# A nanobody against the co-chaperonin GroES

The target was bacterial GroES: MISKKLTPIGDRVVVKPEPEEQKTKSGIVLPDTAKEKPSEGTVVAVGTGRILDNGQKVPIEVKVGDRVIYSKYGGTEVKIDNEEYIILAERDILATKG

The starting design was a 122-residue nanobody: QVQLQESGGGLVQAGGSLRLSCAVSGSISGIVEMDWYRQAPGKQRELVASLALRGGTYYADSVKGRFTITRDNAKNTVYLQMNSLKPEDTAVYYCHALSVTYGGGLGINNYWGQGTQVTVSS

The two are predicted to dock like this:
């Protein structure tokens, strides 16, 4: 069926998140070392980049098909055809995996 | 449309190896990610391995170090090499593709294969 339209603006990036892992993977609680892992996912759409005050264009450096590690707390979750995606600003993307 | 066909499943003794293949046909230019999922009886389907278009991979903790996802672009085929198999790996394994399209608007599509049974005997 037809997917809904989604076009990120500016420095926005749409990411398909990988599933969140369970908090206790082995059933054993590990104090002080059980930090929440950064989120990761695959870039499915990118905006055209930023336009600076002087008119200069700064293209977005993340590309469709990149796997990224990102901070989920700055993003906006959206549902497209019953699938969860997250819209992030480029600054919330911490690294590409490659 | 993207079409996916898995092969390579079967019965194997614990500690053995199998290689699953997923042949990809159709409109492959929009694919941004290829994945393997599995579903054991009575359990929810889970992501096992993922390969993004530009090379990044993901593996579930239960398979890290034992499974490897790879791609042969010349054959339009994605593989899951499964080593050191355990009875807990018994499941139907599904190939999945995440595709994006442009034109009349951005489309995001999910395609699934029919699945292939992997059975690991103790």
């Amino acid at each position: 069926m037809i997917s809904k339209k989604l076009t990120p603006i500016g420095d926005r990036v749409v990411v398909k998140p990988e599933p969140e892992e369970q908090k206790t993977k082995s059933g054993i609680v590990l104090p002080d070392t059980a930090k929440e892992k950064p989120s990761e996912g695959t870039v499915v759409a990118v905006g055209t980049g930023r336009i600076l005050d002087n008119g200069q264009k700064v293209p977005i450096e993340v590309k469709v098909g990149d796997r990224v590690i990102y901070s989920k707390y700055g993003g906006t979750e959206v549902k497209i055809d019953n699938e969860e995606y997250i819209i992030l600003a480029e600054r919330d993307i911490l690294a590409t995996k490659g | 449309q993207v079409q996916l066909q898995e092969s390579g499943g079967g019965l194997v003794q614990a500690g053995g190896s199998l290689r699953l293949s997923c042949a990809v046909s159709g409109s492959i230019s929009g694919i941004v990610e290829m994945d393997w999922y599995r579903q054991a009886p009575g359990k929810q389907r889970e992501l096992v391995a993922s390969l993004a278009l530009r090379g990044g991979t993901y593996y579930a903790d239960s398979v890290k170090g034992r499974f490897t996802i790879t791609r042969d672009n010349a054959k339009n085929t994605v593989y899951l090499q499964m080593n050191s198999l355990k009875p807990e790996d018994t499941a139907v394994y599904y190939c999945h593709a995440l595709s994006v399209t442009y034109g009349g608007g951005l489309g995001i599509n999910n395609y699934w294969g029919q699945g292939t049974q992997v059975t690991v005997s103790s």

The site lay mostly on β-strands of GroES. The nanobody's CDR1 and CDR2 faced a polar patch formed by target Thr42, Gly65, Asp66 and Arg67, while CDR3 reached a more hydrophobic surface around target Leu6, Val44, Ala45 and Tyr85. Numbering is sequential along each chain and follows no antibody scheme.

All structures and binding effects here were computed, and only experiments could confirm them. Each variant was built on, and compared with, the best design so far, called the baseline. Substitutions are always in the nanobody.

## The edges of the site

The first variant combined Tyr58Ser in CDR2 with Ile108Val in CDR3, where the old side chains had packed against target Glu18 and Tyr85, respectively. It was predicted to improve binding and became the baseline. Ser58 hydrogen-bonded to Glu18 and touched target Arg67, while Val108 stayed against Tyr85. A few peripheral contacts disappeared, as did an unfavorable approach of nanobody Glu33 to Glu18. A small hydroxyl may suit this charged edge better than a ring, though the two substitutions were not separated.

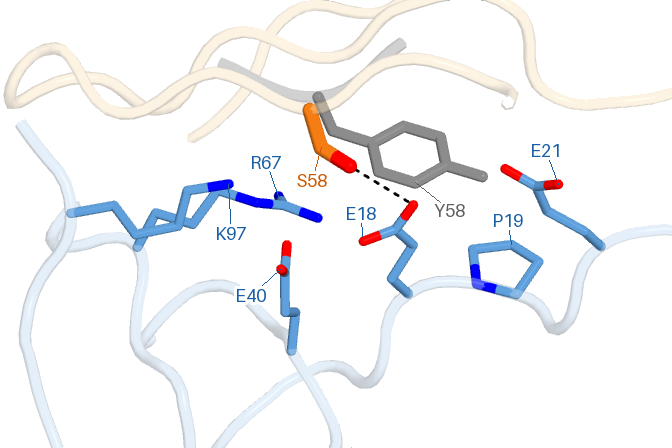
Tyr58Ser near target Glu18 and Arg67, with the old side chain gray, the new one orange and target residues blue. The close-ups each come from a single predicted structure, whose polar contacts are dashed; some don't hold up in repeat predictions, and the text doesn't count them.

Val32Phe and Val108Met came next, replacing valines that rested on target Thr42 and Tyr85. This variant was expected to be a much weaker binder. It had no reliable docked structure, so no new contacts could be read, and crowding by either larger side chain was only a guess.

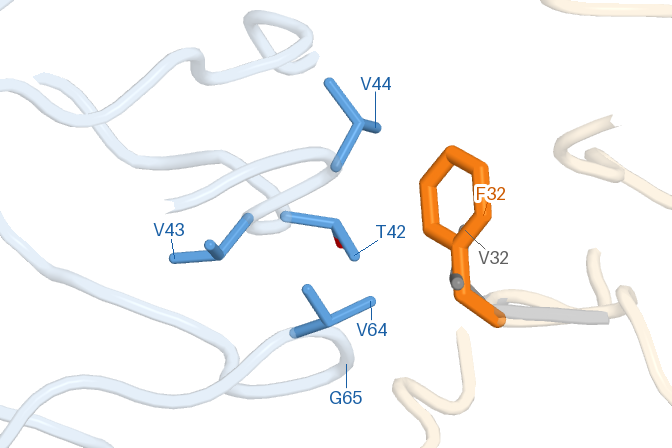
Val32Phe, superposed on the baseline pose, near target Thr42, Val44 and Gly65.

Gly56Val was paired with Val108Phe. Gly56 had grazed target Arg67, Lys97 and Gly98, and Val108 had leaned on Tyr85. The pair was predicted to destabilize the complex severely, and the nanobody's position became uncertain. Both substitutions added bulk, and valine also restricts backbone shapes open to glycine.

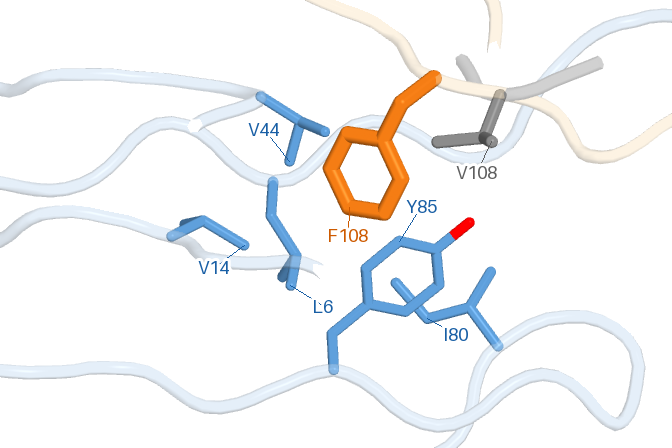
Val108Phe beside target Val14, Ile80 and Tyr85.

## CDR2 along target Gly65, with accompanying loop substitutions

Leu53Met altered a residue packed on target Gly65, and Gly105Thr one that lay lightly against target residues Lys5 to Thr7. The result was a far poorer predicted binder, with no well-defined pose. A branched threonine may have strained CDR3, but the methionine could not be cleared of blame.

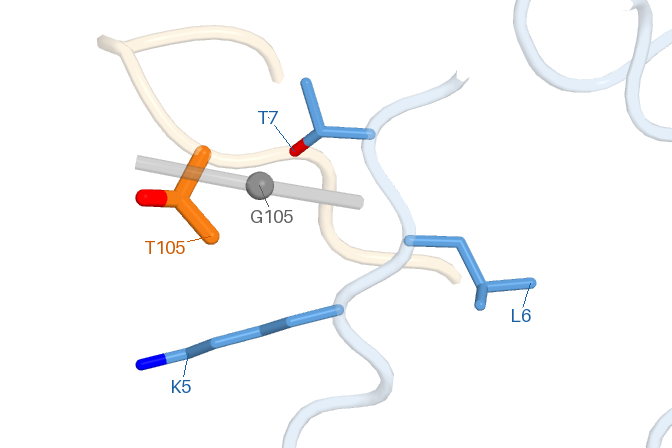
Gly105Thr next to target Lys5, Leu6 and Thr7.

Leu53Ser, made alone, removed the same leucine from target Gly65. It was predicted to impair binding. Ser53 formed a main-chain hydrogen bond with Gly65, but the packing was gone. Nanobody Ser50 also lost its hydrogen bond to target Arg67, and Leu106 lost its contacts with target Leu6 and Val44. The leucine probably helped seat the whole nanobody.

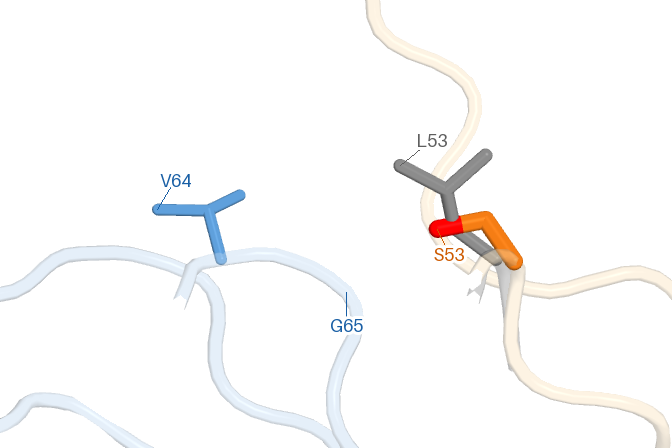
Leu53Ser beside target Val64 and Gly65.

Ala52Ser added a hydroxyl to a methyl group that packed against target Arg67. Predicted binding fell sharply. Ser52 hydrogen-bonded to the backbone of target Gly65 and no longer packed on Arg67. A hydroxyl must shed water to enter a close-fitting interface, and the new bond apparently did not repay that cost or the lost packing.

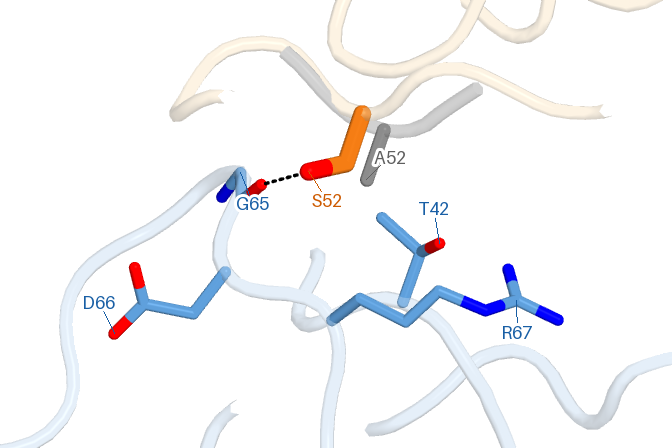
Ala52Ser among target Thr42, Gly65, Asp66 and Arg67.

Ala52Ser was then combined with Arg54Gly and Ser58His. Besides the alanine on target Arg67, this replaced the serine bonded to Glu18 and an arginine that packed along target Lys63, Gly65 and Asp66, with a main-chain bond to Gly65 and a salt bridge to Asp66. The variant was expected to be a far weaker binder and could not be docked with confidence. Ser52 alone might have accounted for that, and glycine at 54 could offer no salt bridge.

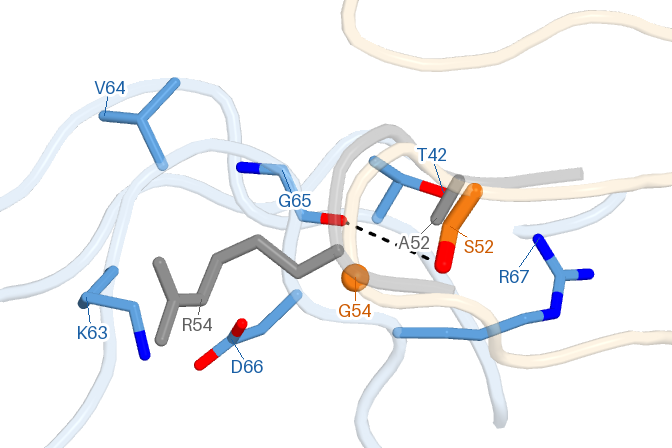
Arg54Gly and Ala52Ser facing target Lys63, Gly65, Asp66 and Arg67.

## CDR3 and the hydrophobic surface

Gly103Glu, Leu106Phe and Val108Pro were introduced together. Gly103 had brushed target Lys5, and Val108 had sat on Tyr85. Leu106 had covered target Leu6, Val14, Val44 and Ala45, with a main-chain hydrogen bond to Leu6. Predicted binding was essentially unchanged, and the baseline was retained. Glu103 found no stable partner, Phe106 only skimmed target Lys4, and Pro108 still packed on Tyr85. The contacts did not explain why losing the leucine's interactions cost so little.

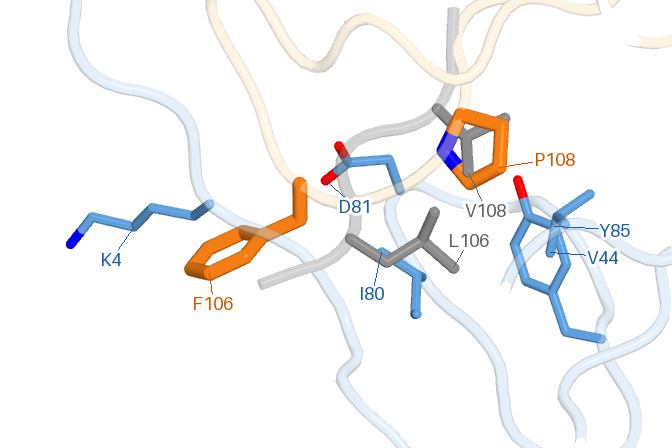
Leu106Phe and Val108Pro, with the baseline superposed on the new pose, near target Lys4, Val44 and Tyr85.

Val108Pro was also tried with Leu53Ser, changing the residues on target Tyr85 and Gly65. Together they were predicted to impair binding greatly, and no dependable pose emerged. The drop exceeded that for Ser53 alone, suggesting that proline's tolerability depended on the rest of the design.

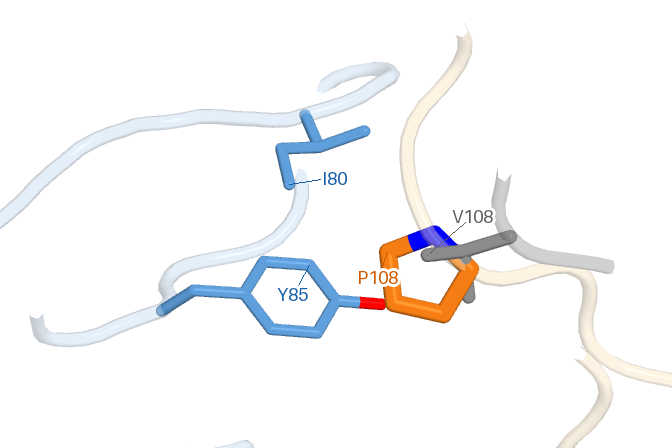
Val108Pro, superposed on the baseline pose, beside target Ile80 and Tyr85.

## The loop glycines and the contact with target Asp66

Another variant carried Gly56Phe, Gly104Ser and Asn110Gln. Gly56 had lain near target Arg67 and the C-terminus, Gly104 had grazed target Lys5 and Thr7, and Asn110 had hydrogen-bonded to target Glu83. This was a much poorer predicted binder, and its placement was unresolved. The ring at 56 may have lacked room, or the longer amide at 110 may have missed its partner.

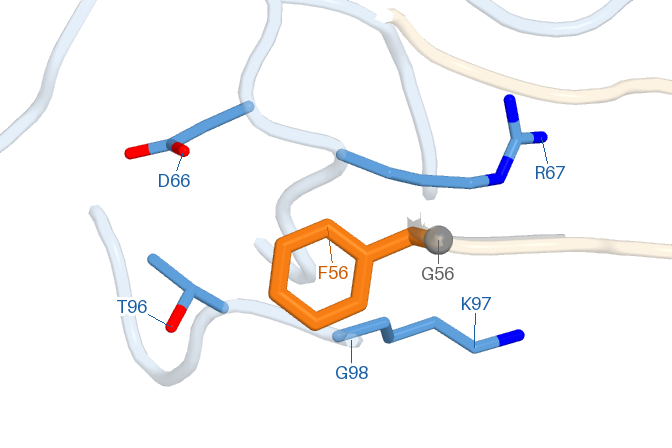
Gly56Phe, superposed on the baseline pose, near target Arg67, Lys97 and Gly98.

Arg54Lys changed the residue salt-bridged to target Asp66, while Gly105Val changed a glycine bordering target Lys5, Leu6 and Thr7. The combination was predicted to destabilize the complex greatly. With no trustworthy structure, the effects of the shorter cation and the stiffer loop could not be told apart.

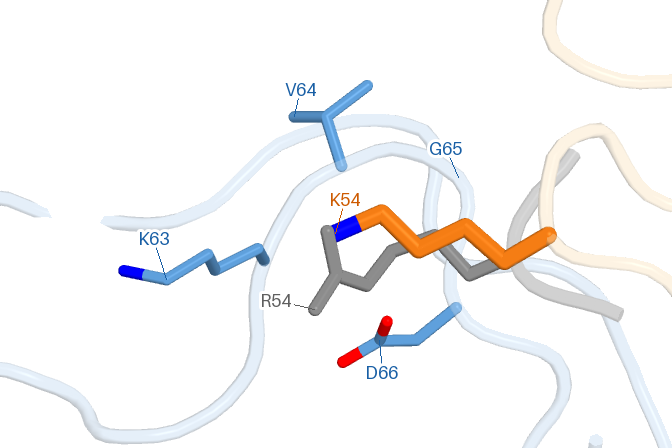
Arg54Lys alongside target Lys63, Gly65 and Asp66.

Gly55Phe, Gly56Leu and Leu98Asn replaced two glycines lightly touching the target's C-terminal end and a leucine packed on target Lys16. The variant was expected to be a much weaker binder, again without a settled pose. Large side chains may have distorted the CDR2 turn, and asparagine would be a poor match for the aliphatic stem of Lys16.

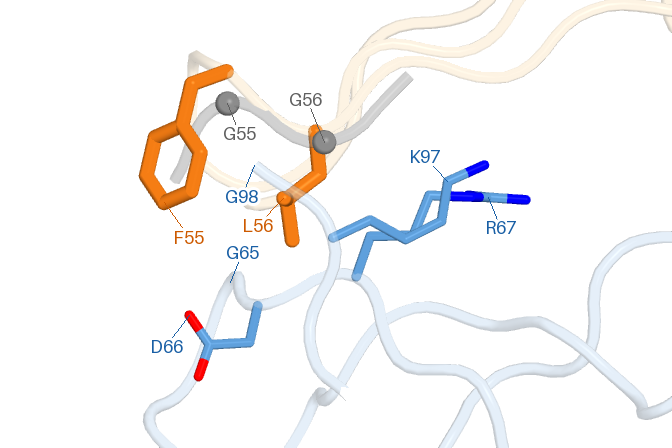
Gly55Phe and Gly56Leu, superposed on the baseline pose, near target Arg67, Lys97 and Gly98.

Arg54Lys was then made alone, keeping the positive charge that faced target Asp66. It was predicted to impair binding severely and left no convincing docked arrangement. This substitution could therefore explain the result of its pairing with Gly105Val. Charge alone seemed insufficient, probably because arginine's longer reach and flat guanidinium group allow packing and hydrogen bonding that lysine cannot reproduce.

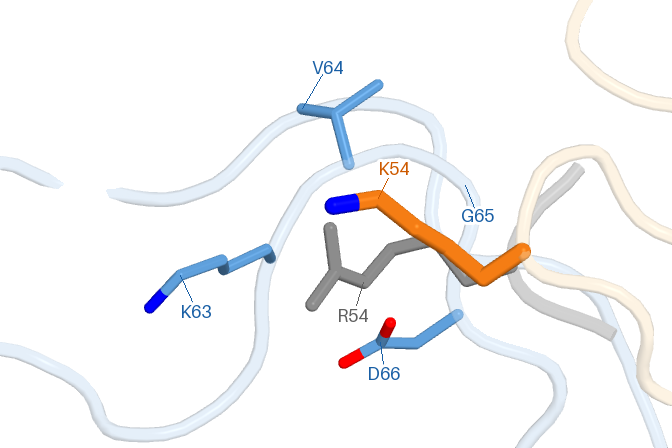
Arg54Lys as a single substitution, facing target Lys63, Gly65 and Asp66.

## CDR1 at target Thr42 and the center of the site

Glu33Ile, Leu53Ile and Leu106Phe were tested together. Glu33 had packed on and hydrogen-bonded to target Thr42 and formed a salt bridge with Arg67. Leu53 had rested on target Gly65, and Leu106 on the hydrophobic surface. The variant was a poorer predicted binder. Ile33 packed on target Lys16 and Thr42, and Ile53 stayed on Gly65. Phe106 this time kept the leucine's contacts and reached target Ile80, while nanobody Leu47 met target Pro19. The added packing apparently did not compensate for losing the polar bonds of Glu33, although that substitution was not isolated.

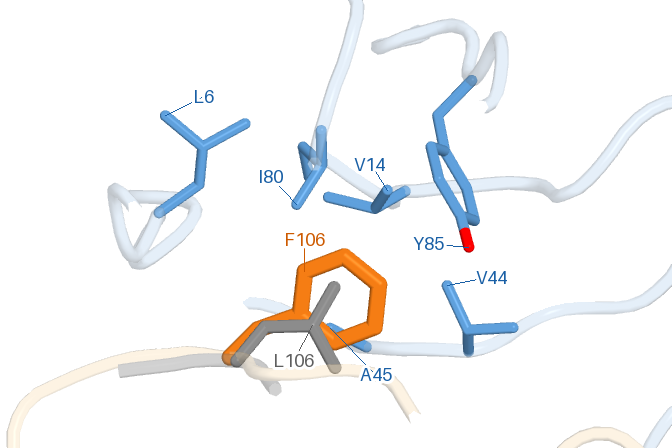
Leu106Phe over target Leu6, Val14, Val44, Ala45 and Ile80.

## The CDR3 tip near target Lys5

Gly103Ala placed a methyl group on a residue that had only brushed target Lys5. It was predicted to stabilize the complex and was carried forward. Ala103 itself made no closer contact, but nanobody Tyr102 now packed on target Ala45, and Leu47 on target Pro19. The benefit was probably indirect, with alanine steadying a glycine-rich loop in a useful conformation.

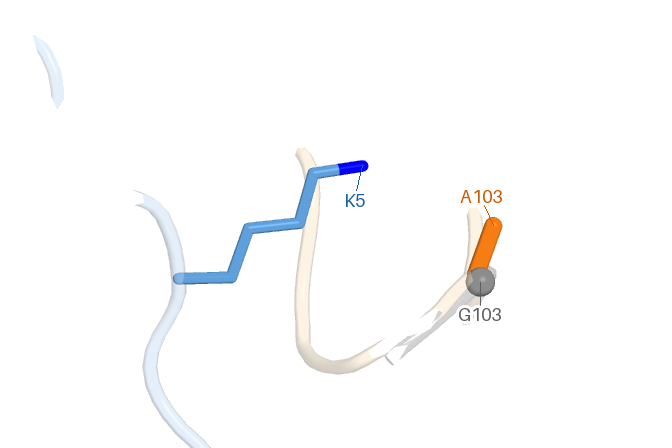
Gly103Ala beside target Lys5.

On this new baseline came Thr101Asp, Tyr102Asn and Gly107Thr. Thr101 and Gly107 had made glancing contact with target Lys5, and Tyr102 had packed on target Ala45 and hydrogen-bonded to the backbone of Val44. The variant was expected to be a stronger binder and became the baseline. Asp101 had no persistent partner, Asn102 preserved the tyrosine's interactions, and Thr107 gained a hydrogen bond to Lys5. That bond was a plausible contributor, but credit could not be divided among the three.

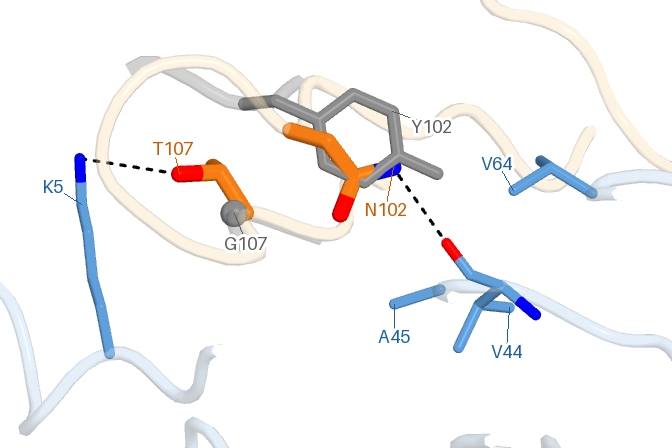
Tyr102Asn and Gly107Thr near target Lys5, Val44 and Ala45.

## Both flanks of the interface

Arg54Lys was combined with Leu106Trp. Arg54 had bridged to target Asp66, despite lying near the like-charged Lys63. Leu106 had packed on target Val14, Val44 and Ala45 and bonded to the main chain of Leu6. This variant was a far poorer predicted binder. Lys54 kept the main-chain bond to target Gly65 and some packing, but formed no salt bridge. Trp106 spread farther, onto target Leu6, Ile80 and Tyr85, and Val108 reached target Val44, while Thr107 lost its bond to Lys5. Given the result for Arg54Lys alone, the lysine was the likelier cause.

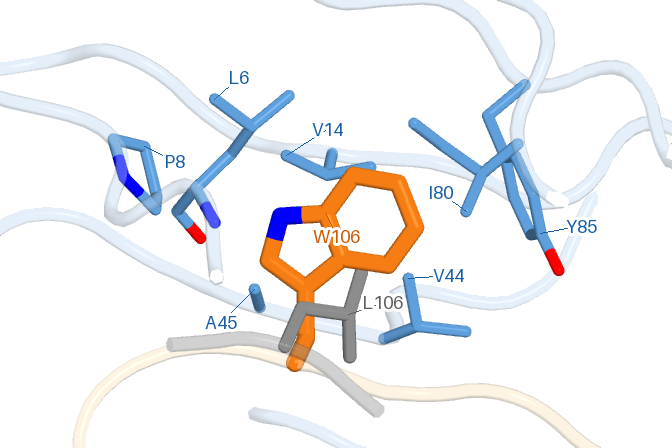
Leu106Trp against target Leu6, Val14, Val44, Ile80 and Tyr85.

## The resulting design and the site's preferences

The best design overall carried Tyr58Ser, Thr101Asp, Tyr102Asn, Gly103Ala, Gly107Thr and Ile108Val. It was expected to be a much stronger binder than the starting nanobody, and its interface was modelled with confidence.

Its sequence was: QVQLQESGGGLVQAGGSLRLSCAVSGSISGIVEMDWYRQAPGKQRELVASLALRGGTSYADSVKGRFTITRDNAKNTVYLQMNSLKPEDTAVYYCHALSVDNAGGLTVNNYWGQGTQVTVSS

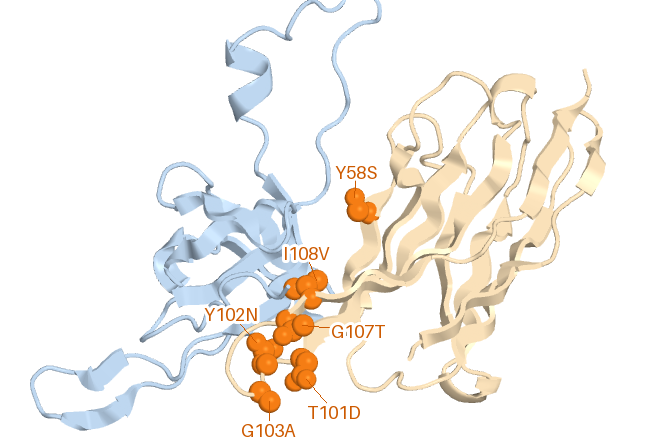
The whole complex, with GroES pale blue, the nanobody pale orange and side chains that differ from the start as orange spheres.

At the polar patch, the predictions favored arginine at nanobody position 54 for target Asp66, alanine at 52 against Arg67, and leucine at 53 over Gly65. Single substitutions supported each of these choices. Less direct evidence favored glutamate at 33 for target Thr42 and Arg67, and serine at 58 for Glu18. Ser50 added a hydrogen bond to Arg67.

Across the hydrophobic surface, the favored design placed aliphatic side chains at 98, 100, 106 and 108, against target Lys16, Val44, Ala45 and Tyr85. Around them were a small alanine at 103 and hydrogen-bonding residues at 102, 107 and 110, serving the target's Val44 backbone, Lys5 and Glu83.

The predictions argued against lysine at 54 and serine at 52 or 53. Replacing the glycines at 55, 56, 104 or 105, or putting methionine or phenylalanine at 108, also fared badly, though these were tested only in combinations. Aromatic residues at 106 could cover more of the target but never appeared in an improved variant. Overall, the predictions favored preserving the close fit of CDR2 at target Gly65, Asp66 and Arg67 while refining CDR3 with small side chains.